Student: What is the target, and where does the binder sit?

Tutor: It is an Lcl C-terminal domain-containing protein from Nitrospinota, possibly just one domain. The binder, a nanobody, sits against helices and adjoining loops. The structures are modelled, so every effect on binding is a prediction rather than a measurement.

Student: Here is the target sequence: MEADLLWSKNDSRQELAKWLNWDEAKAYAKACNEQKYLGYSDWRLPAKSELRNLFKNSDAYRELFLNEPKKIKQVVSNYKGGGESSFWTCETRFDSYAWKSYFPSGKELCVDPQVSTTGTSIRLVRDL

And the starting nanobody, numbered sequentially along its chain: EVQLVESGGGLVQAGGSLRLSCVASGIKFSSNAGAWYRQPPGNERDWVATIFGSLTFYADSVKGRFTVSRDNAKNTLYLQMNSLEPEDTATYYCWDFRHNIWGQGTLVTVSS

In silico complex, binder last:
Amino acid sequence: MEADLLWSKNDSRQELAKWLNWDEAKAYAKACNEQKYLGYSDWRLPAKSELRNLFKNSDAYRELFLNEPKKIKQVVSNYKGGGESSFWTCETRFDSYAWKSYFPSGKELCVDPQVSTTGTSIRLVRDL
Amino acid sequence: EVQLVESGGGLVQAGGSLRLSCVASGIKFSSNAGAWYRQPPGNERDWVATIFGSLTFYADSVKGRFTVSRDNAKNTLYLQMNSLEPEDTATYYCWDFRHNIWGQGTLVTVSS
């Protein structure tokens, strides 16, 4: 039987108003668990395949996670992403590079985990 | 209604210290990120520091000199500013990103 997943409603940019490198994304997950973010303490970074499945219906993803209330005032734009957003995964290559996944393209790249990249955040997940 | 009120600004000589406070109502810093920004005279607002649980982040220009912290019982965010320089002169704001609410700001002037 396949395990069910629970995704956090907000990603790290939505919670922090900043982008994260991979080491910071891991620290964010740890901080969420320490403070029982949304009532849970078993948050983790997603696998590439889990993000792939989450992103495969891009309209559903936008509706569930990217709609913002119309009454919210303009956010300071210094933290805007570009045309695509990217999300960290738990996966590495050669123990030296970290994988990230892009929405909506589905592109997956392996990059230096300590380089800050505009537009990269993390959406936490937990097993049900 | 969400409200943020900053205090603790003032005039200080270079090398001095100040502690800023931001008291919140309508939100809880125990459940949300808290952030400090500053606006130097004639310039745009710049990010200074963020706290979320035990996690802290700092702009490169203030690392090692500024410390963000919070007191959940008082629902208050702090910015301890040490080794102040004239370039730190600005109006300092706390900000709640989720509700897009700013405080009124508190002026810090660092004289040489």

How would you characterise the impact of histidine in place of the binder's Phe97, in CDR3?

Tutor: The bound state is predicted to be stabilised. Phenylalanine rests against target Gln14 and Ala17. Histidine lies against Glu15, Leu16 and Ala17 and adds hydrogen bonds to the Gln14 and Glu15 backbone, which probably explains the gain. This becomes the working design.

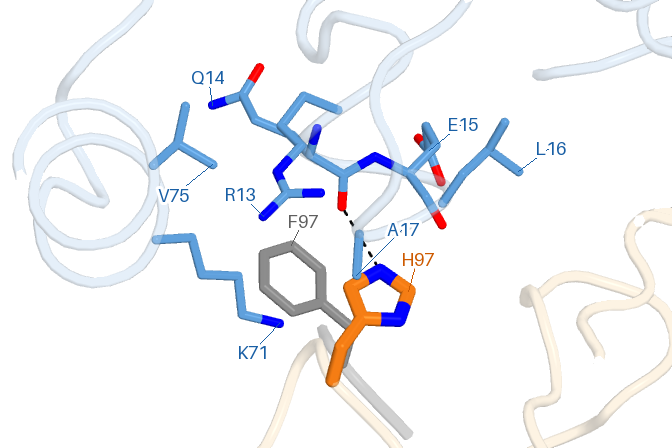
Histidine (orange) replaces Phe97 (gray) beside target Gln14, Glu15 and Ala17 (blue). The close-ups each come from a single predicted structure, whose polar contacts are dashed; the text counts only contacts that most of the models share.

Student: Take isoleucine in place of Thr50 and leucine in place of Phe57, both in CDR2, with asparagine in place of His97. Which is predicted to bind more tightly, this or the working design?

Tutor: This design, so all three carry forward. Ile50 meets target Lys18, where threonine only grazed Leu16. Leu57 keeps target Glu24 but gives up Leu16, Lys18 and Leu20. Asn97 retains the backbone hydrogen bonds, while binder Arg98 loses its salt bridge to target Glu15. These contacts don't readily explain the gain.

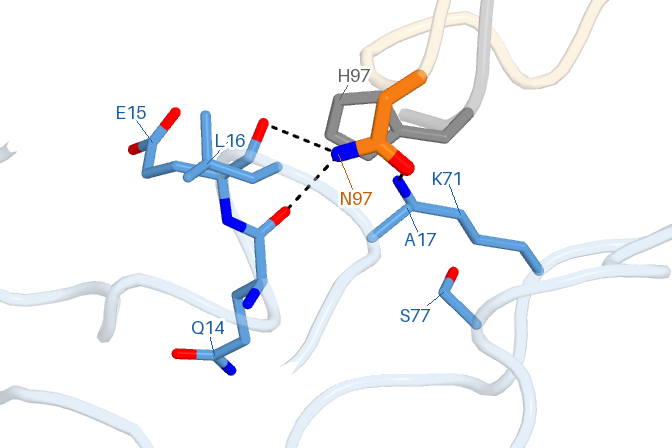
Asparagine replaces His97 near target Gln14 and Glu15.

Student: Would asparagine in place of Ser54, proline in place of Leu57 and phenylalanine in place of Asn97 disrupt binding?

Tutor: Yes, predicted binding is severely disrupted. The old residues engage target Glu34, Glu24 and the Gln14–Glu15 backbone, respectively, and the new design cannot be placed reliably. Proline may distort CDR2, but its effect isn't isolated.

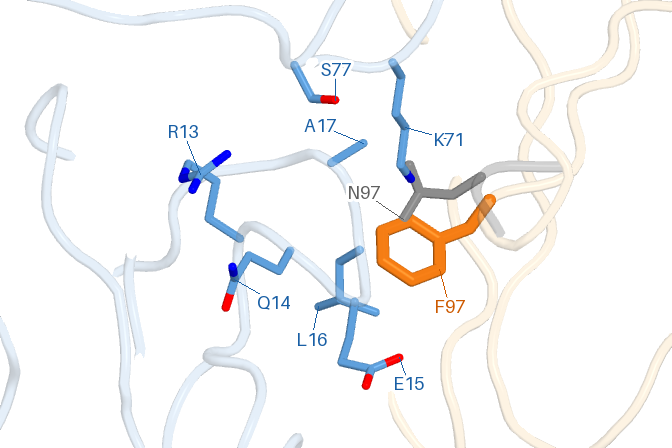
Phenylalanine replaces Asn97, overlaid on the earlier pose near target Gln14 and Glu15.

Student: Does aspartate in place of Asn97 improve binding?

Tutor: No, it makes predicted binding far worse. The hydrogen bonds to target Gln14 and Glu15 give way to a backbone bond with Lys71. Aspartate's side chain cannot donate as asparagine's does, and its negative charge probably repels nearby Glu15.

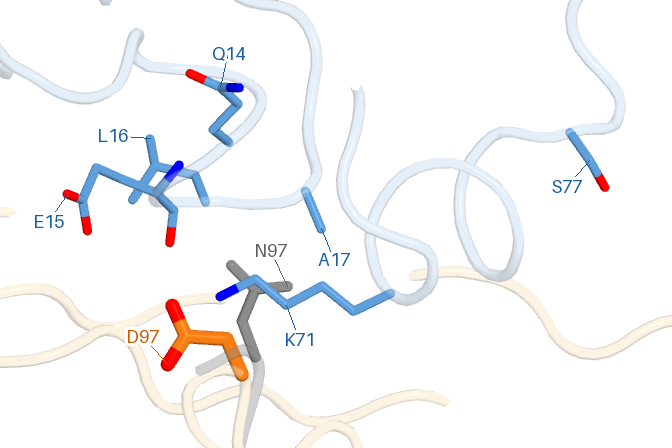
Aspartate replaces Asn97 near target Glu15 and Lys71.

Student: Gain, loss or no change from tryptophan in place of Phe52, aspartate in place of Asn97 and threonine in place of Asn100?

Tutor: A large predicted loss. In CDR2, Phe52 contacts target Leu16, Tyr28, Cys32, Gln35 and Tyr37; tryptophan trades Gln35 for Glu15. Thr100 adds target Ile72 and the Arg98 salt bridge returns, but Asp97 loses the backbone bonds. Being harmful alone, aspartate is the likeliest cause.

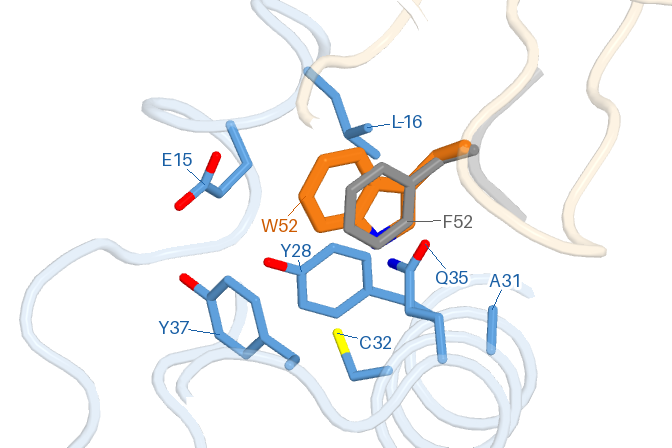
Tryptophan replaces Phe52 among target Leu16, Tyr28 and Tyr37.

Student: With leucine in place of Phe52, glutamine in place of Gly53 and isoleucine in place of Asn97, does binding match, exceed or fall short of the working design's?

Tutor: It is predicted to fall far short. Phe52's ring and Asn97's hydrogen-bonding amide both go, while Gly53, which skims target Gln35, gains a side chain. No dependable arrangement emerges to show which matters most.

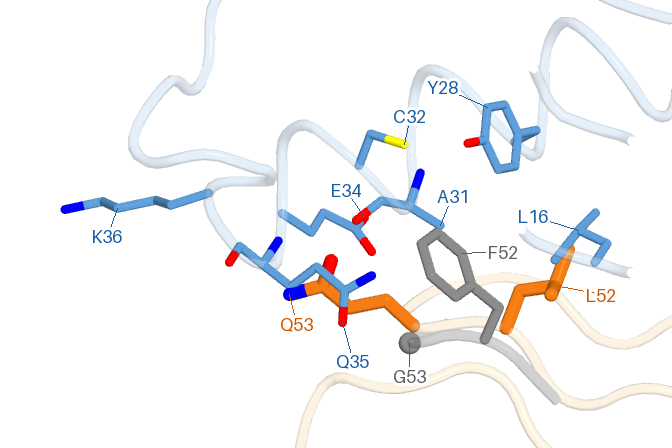
Leucine and glutamine replace Phe52 and Gly53, overlaid on the earlier pose near target Tyr28 and Gln35.

Student: How does isoleucine in place of Leu55, in CDR2, affect the bound state?

Tutor: It is strongly destabilised in the prediction. Leucine nestles against target Ala27 and Tyr28, whereas the isoleucine design has no trustworthy placement. Both residues are hydrophobic and equal in size, so branching nearer the backbone may fit this helix poorly.

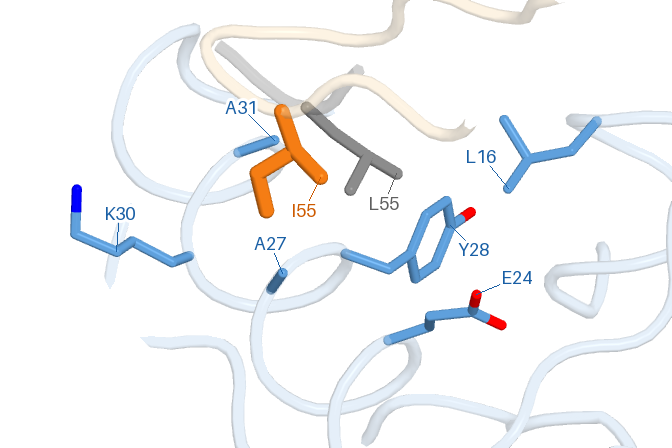
Isoleucine replaces Leu55, overlaid on the earlier pose near target Ala27 and Tyr28.

Student: Compare leucine in place of Phe52 with the working design: which is expected to bind more tightly?

Tutor: The working design. Leucine reaches only target Tyr28 and Ala31, giving up Leu16, Cys32, Gln35 and Tyr37, and binder Ala33 also loses Leu16. The broad aromatic ring seems better able to span this patch.

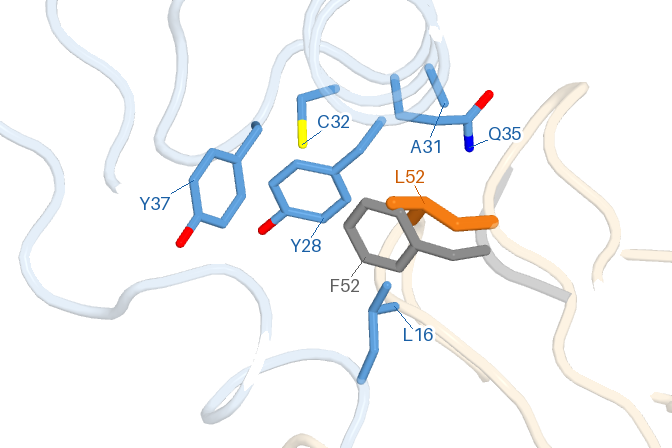
Leucine replaces Phe52 near target Tyr28 and Ala31.

Student: Would valine in place of Leu57, proline in place of Arg98 and valine in place of Asn100 disrupt binding?

Tutor: Yes, predicted binding weakens. The valines preserve contacts with target Glu24 and Lys71, and Pro98 makes a backbone hydrogen bond to Lys71 where arginine had no lasting partner. Binder Phe52 exchanges target Tyr37 for Ala31, but the cause remains unclear.

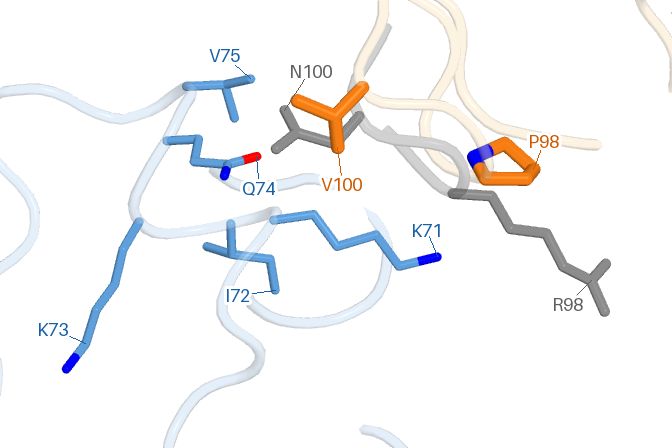
Proline and valine replace Arg98 and Asn100 near target Lys71 and Ile72.

Student: Do proline in place of Ile50, tyrosine in place of Gly53 and tryptophan in place of Leu57 improve binding?

Tutor: No, computed binding is much worse. Pro50 keeps target Lys18, Tyr53 meets Ala31 and Gln35, and Trp57 extends beyond Glu24 to Leu16, Lys18 and Leu20. However, the nanobody shifts, separating its Ser54 from target Glu34 and its Ala33 from Leu16. The added bulk may displace useful contacts.

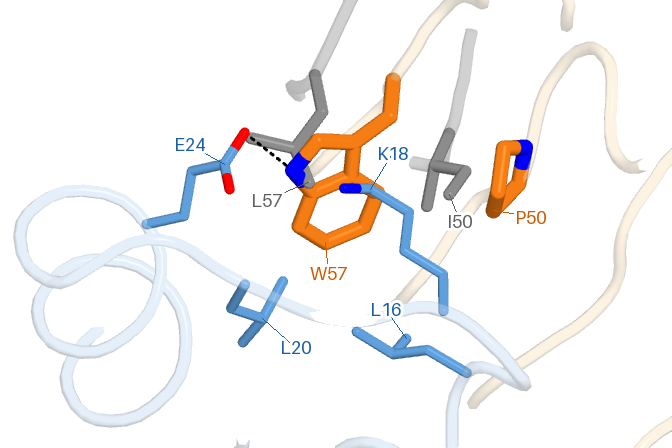
Proline and tryptophan replace Ile50 and Leu57 near target Lys18 and Glu24.

Student: Gain, loss or no change from leucine in place of Phe52, isoleucine in place of Gly53 and lysine in place of Asn100?

Tutor: A heavy predicted loss, with no credible bound geometry. Leu52 is already unfavourable alone. Asn100 lies against target Lys71, so lysine there might add repulsion.

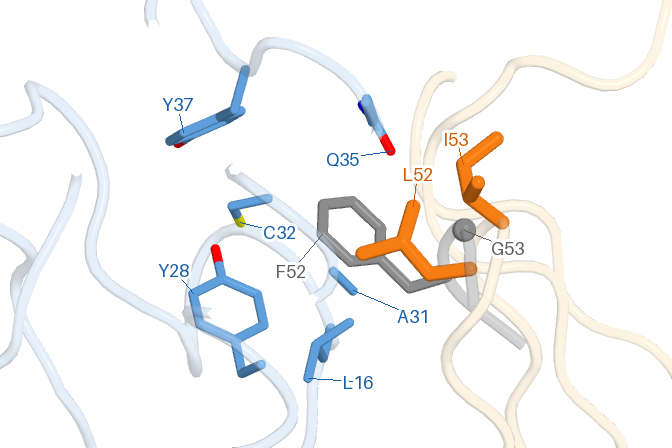
Leucine and isoleucine replace Phe52 and Gly53 near target Tyr28 and Gln35.

Student: With valine in place of Gly53, alanine in place of Leu57 and tyrosine in place of Asn100, is binding retained, raised or reduced?

Tutor: Greatly reduced, by prediction. The original residues lie by target Gln35, Glu24 and Lys71, respectively. The new complex is too uncertain for contacts to explain the drop.

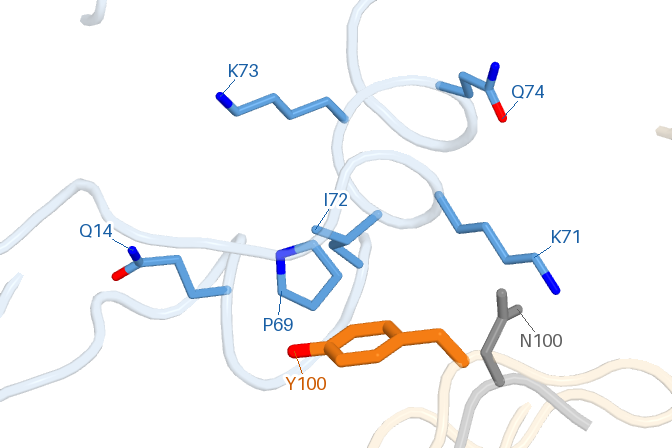
Tyrosine replaces Asn100 near target Lys71 and Ile72.

Student: What happens to the bound state with leucine in place of Ile50, glutamate in place of Leu57 and asparagine in place of Arg98?

Tutor: It is predicted to be greatly destabilised. Residue 50 moves from target Lys18 to Leu16, Asn98 finds no regular partner, and binder Phe52 loses target Tyr37. Glu57 brings negative charge against target Glu24, where leucine was neutral, so repulsion plausibly contributes.

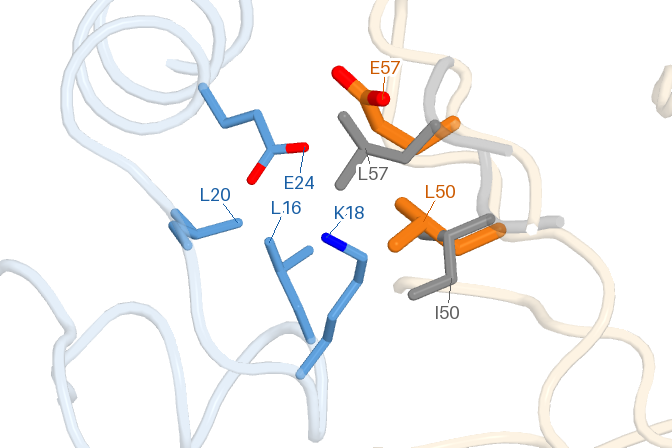
Leucine and glutamate replace Ile50 and Leu57 near target Leu16 and Glu24.

Student: Take serine in place of Gly53, methionine in place of Ser54 and histidine in place of Asn97. Which design is predicted to hold more tightly?

Tutor: The working design, by far. Ser53 reaches target Ala31 and His97 keeps the backbone bonds, but Met54 forfeits serine's hydrogen bond to target Glu34, a possible cause. Binder Ala33 and Phe52 also lose target Leu16 and Tyr37, respectively.

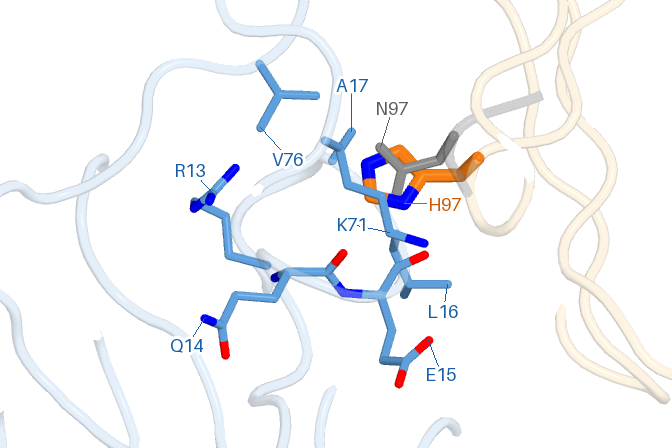
Histidine replaces Asn97 near target Gln14 and Glu15.

Student: Would tyrosine in place of Ile50 disrupt binding?

Tutor: Yes, modelled binding drops sharply. Isoleucine sits against target Lys18, whereas the tyrosine design finds no convincing position. Its ring may be too large for this spot.

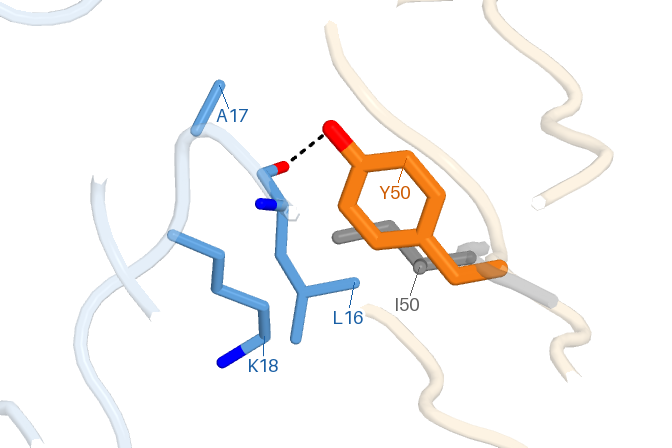
Tyrosine replaces Ile50 near target Leu16 and Lys18.

Student: Do threonine in place of Ile50, leucine in place of Gly53 and phenylalanine in place of Asn97 improve binding?

Tutor: Yes, predicted binding improves, and this becomes the working design. Thr50 only brushes target Leu16 and Lys18, but Leu53 covers Cys32, Gln35 and Tyr37, where glycine offered almost nothing. Phe97 trades hydrogen bonds for packing against target Gln14, Glu15, Ala17 and Ile72. Extra buried surface may explain the gain, though no substitution is isolated.

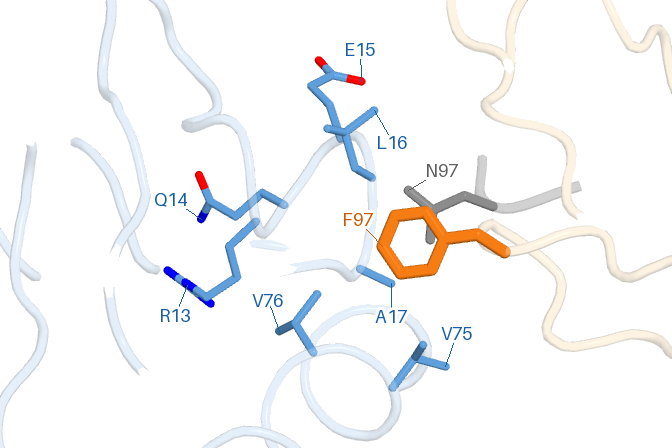
Phenylalanine replaces Asn97 near target Gln14, Glu15 and Ala17.

Student: Gain, loss or no change from glutamate in place of Leu53, tryptophan in place of Phe97 and phenylalanine in place of His99?

Tutor: A large predicted loss, without a reliable placement. His99 hardly reaches target Lys71, but Leu53 and Phe97 are well packed, so charge at one or bulk at the other may be responsible.

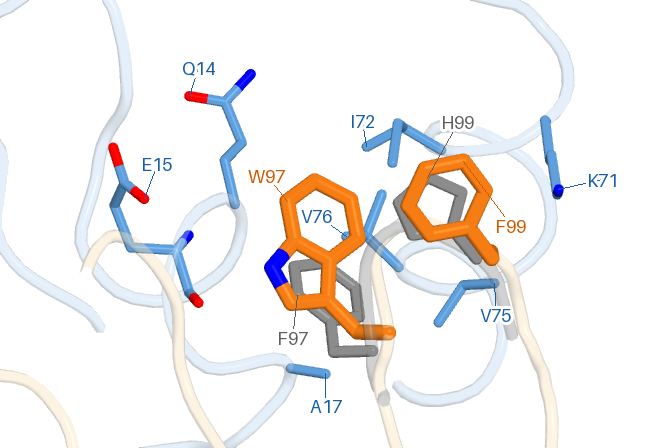
Tryptophan and phenylalanine replace Phe97 and His99, overlaid on the earlier pose near target Gln14 and Lys71.

Student: Which design comes out best overall?

Tutor: The current working design: EVQLVESGGGLVQAGGSLRLSCVASGIKFSSNAGAWYRQPPGNERDWVATIFLSLTLYADSVKGRFTVSRDNAKNTLYLQMNSLEPEDTATYYCWDFRHNIWGQGTLVTVSS

Its predicted binding is far better than the start's. Positions 50 and 97 have reverted, leaving only leucine in place of Gly53 and leucine in place of Phe57.

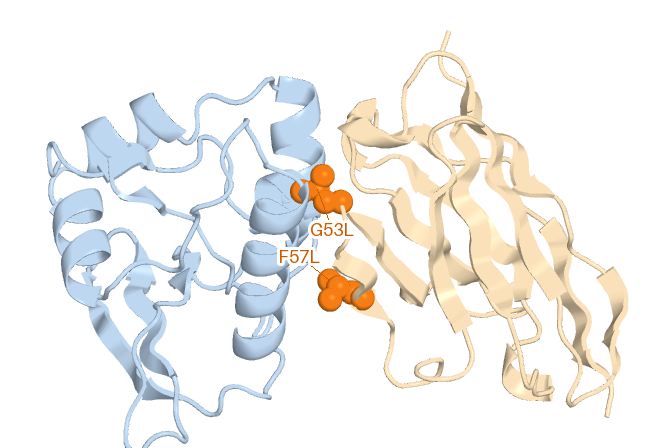
The final complex shows the target in pale blue and the binder in pale orange, with Leu53 and Leu57 as orange spheres.

Student: So what does this target want from a binder?

Tutor: The predictions favor a largely hydrophobic CDR2: aromatic Phe52 across target Leu16, Tyr28 and Tyr37, Leu53 by Cys32 and Gln35, Leu55 on Ala27 and Tyr28, and Leu57 by Lys18 and Glu24, with small, polar Ser54 bonding to Glu34. Binder position 97 can use phenylalanine packing or a neutral hydrogen-bond donor, depending on the other substitutions. The binder's Ala33, Trp47 and Trp95 also make contact, though their alternatives are untested.

The predictions argue against acidic side chains facing target Glu15 and probably Glu24, and, on the binder, against shrinking Phe52, isoleucine at 55 or a bulky ring at 50.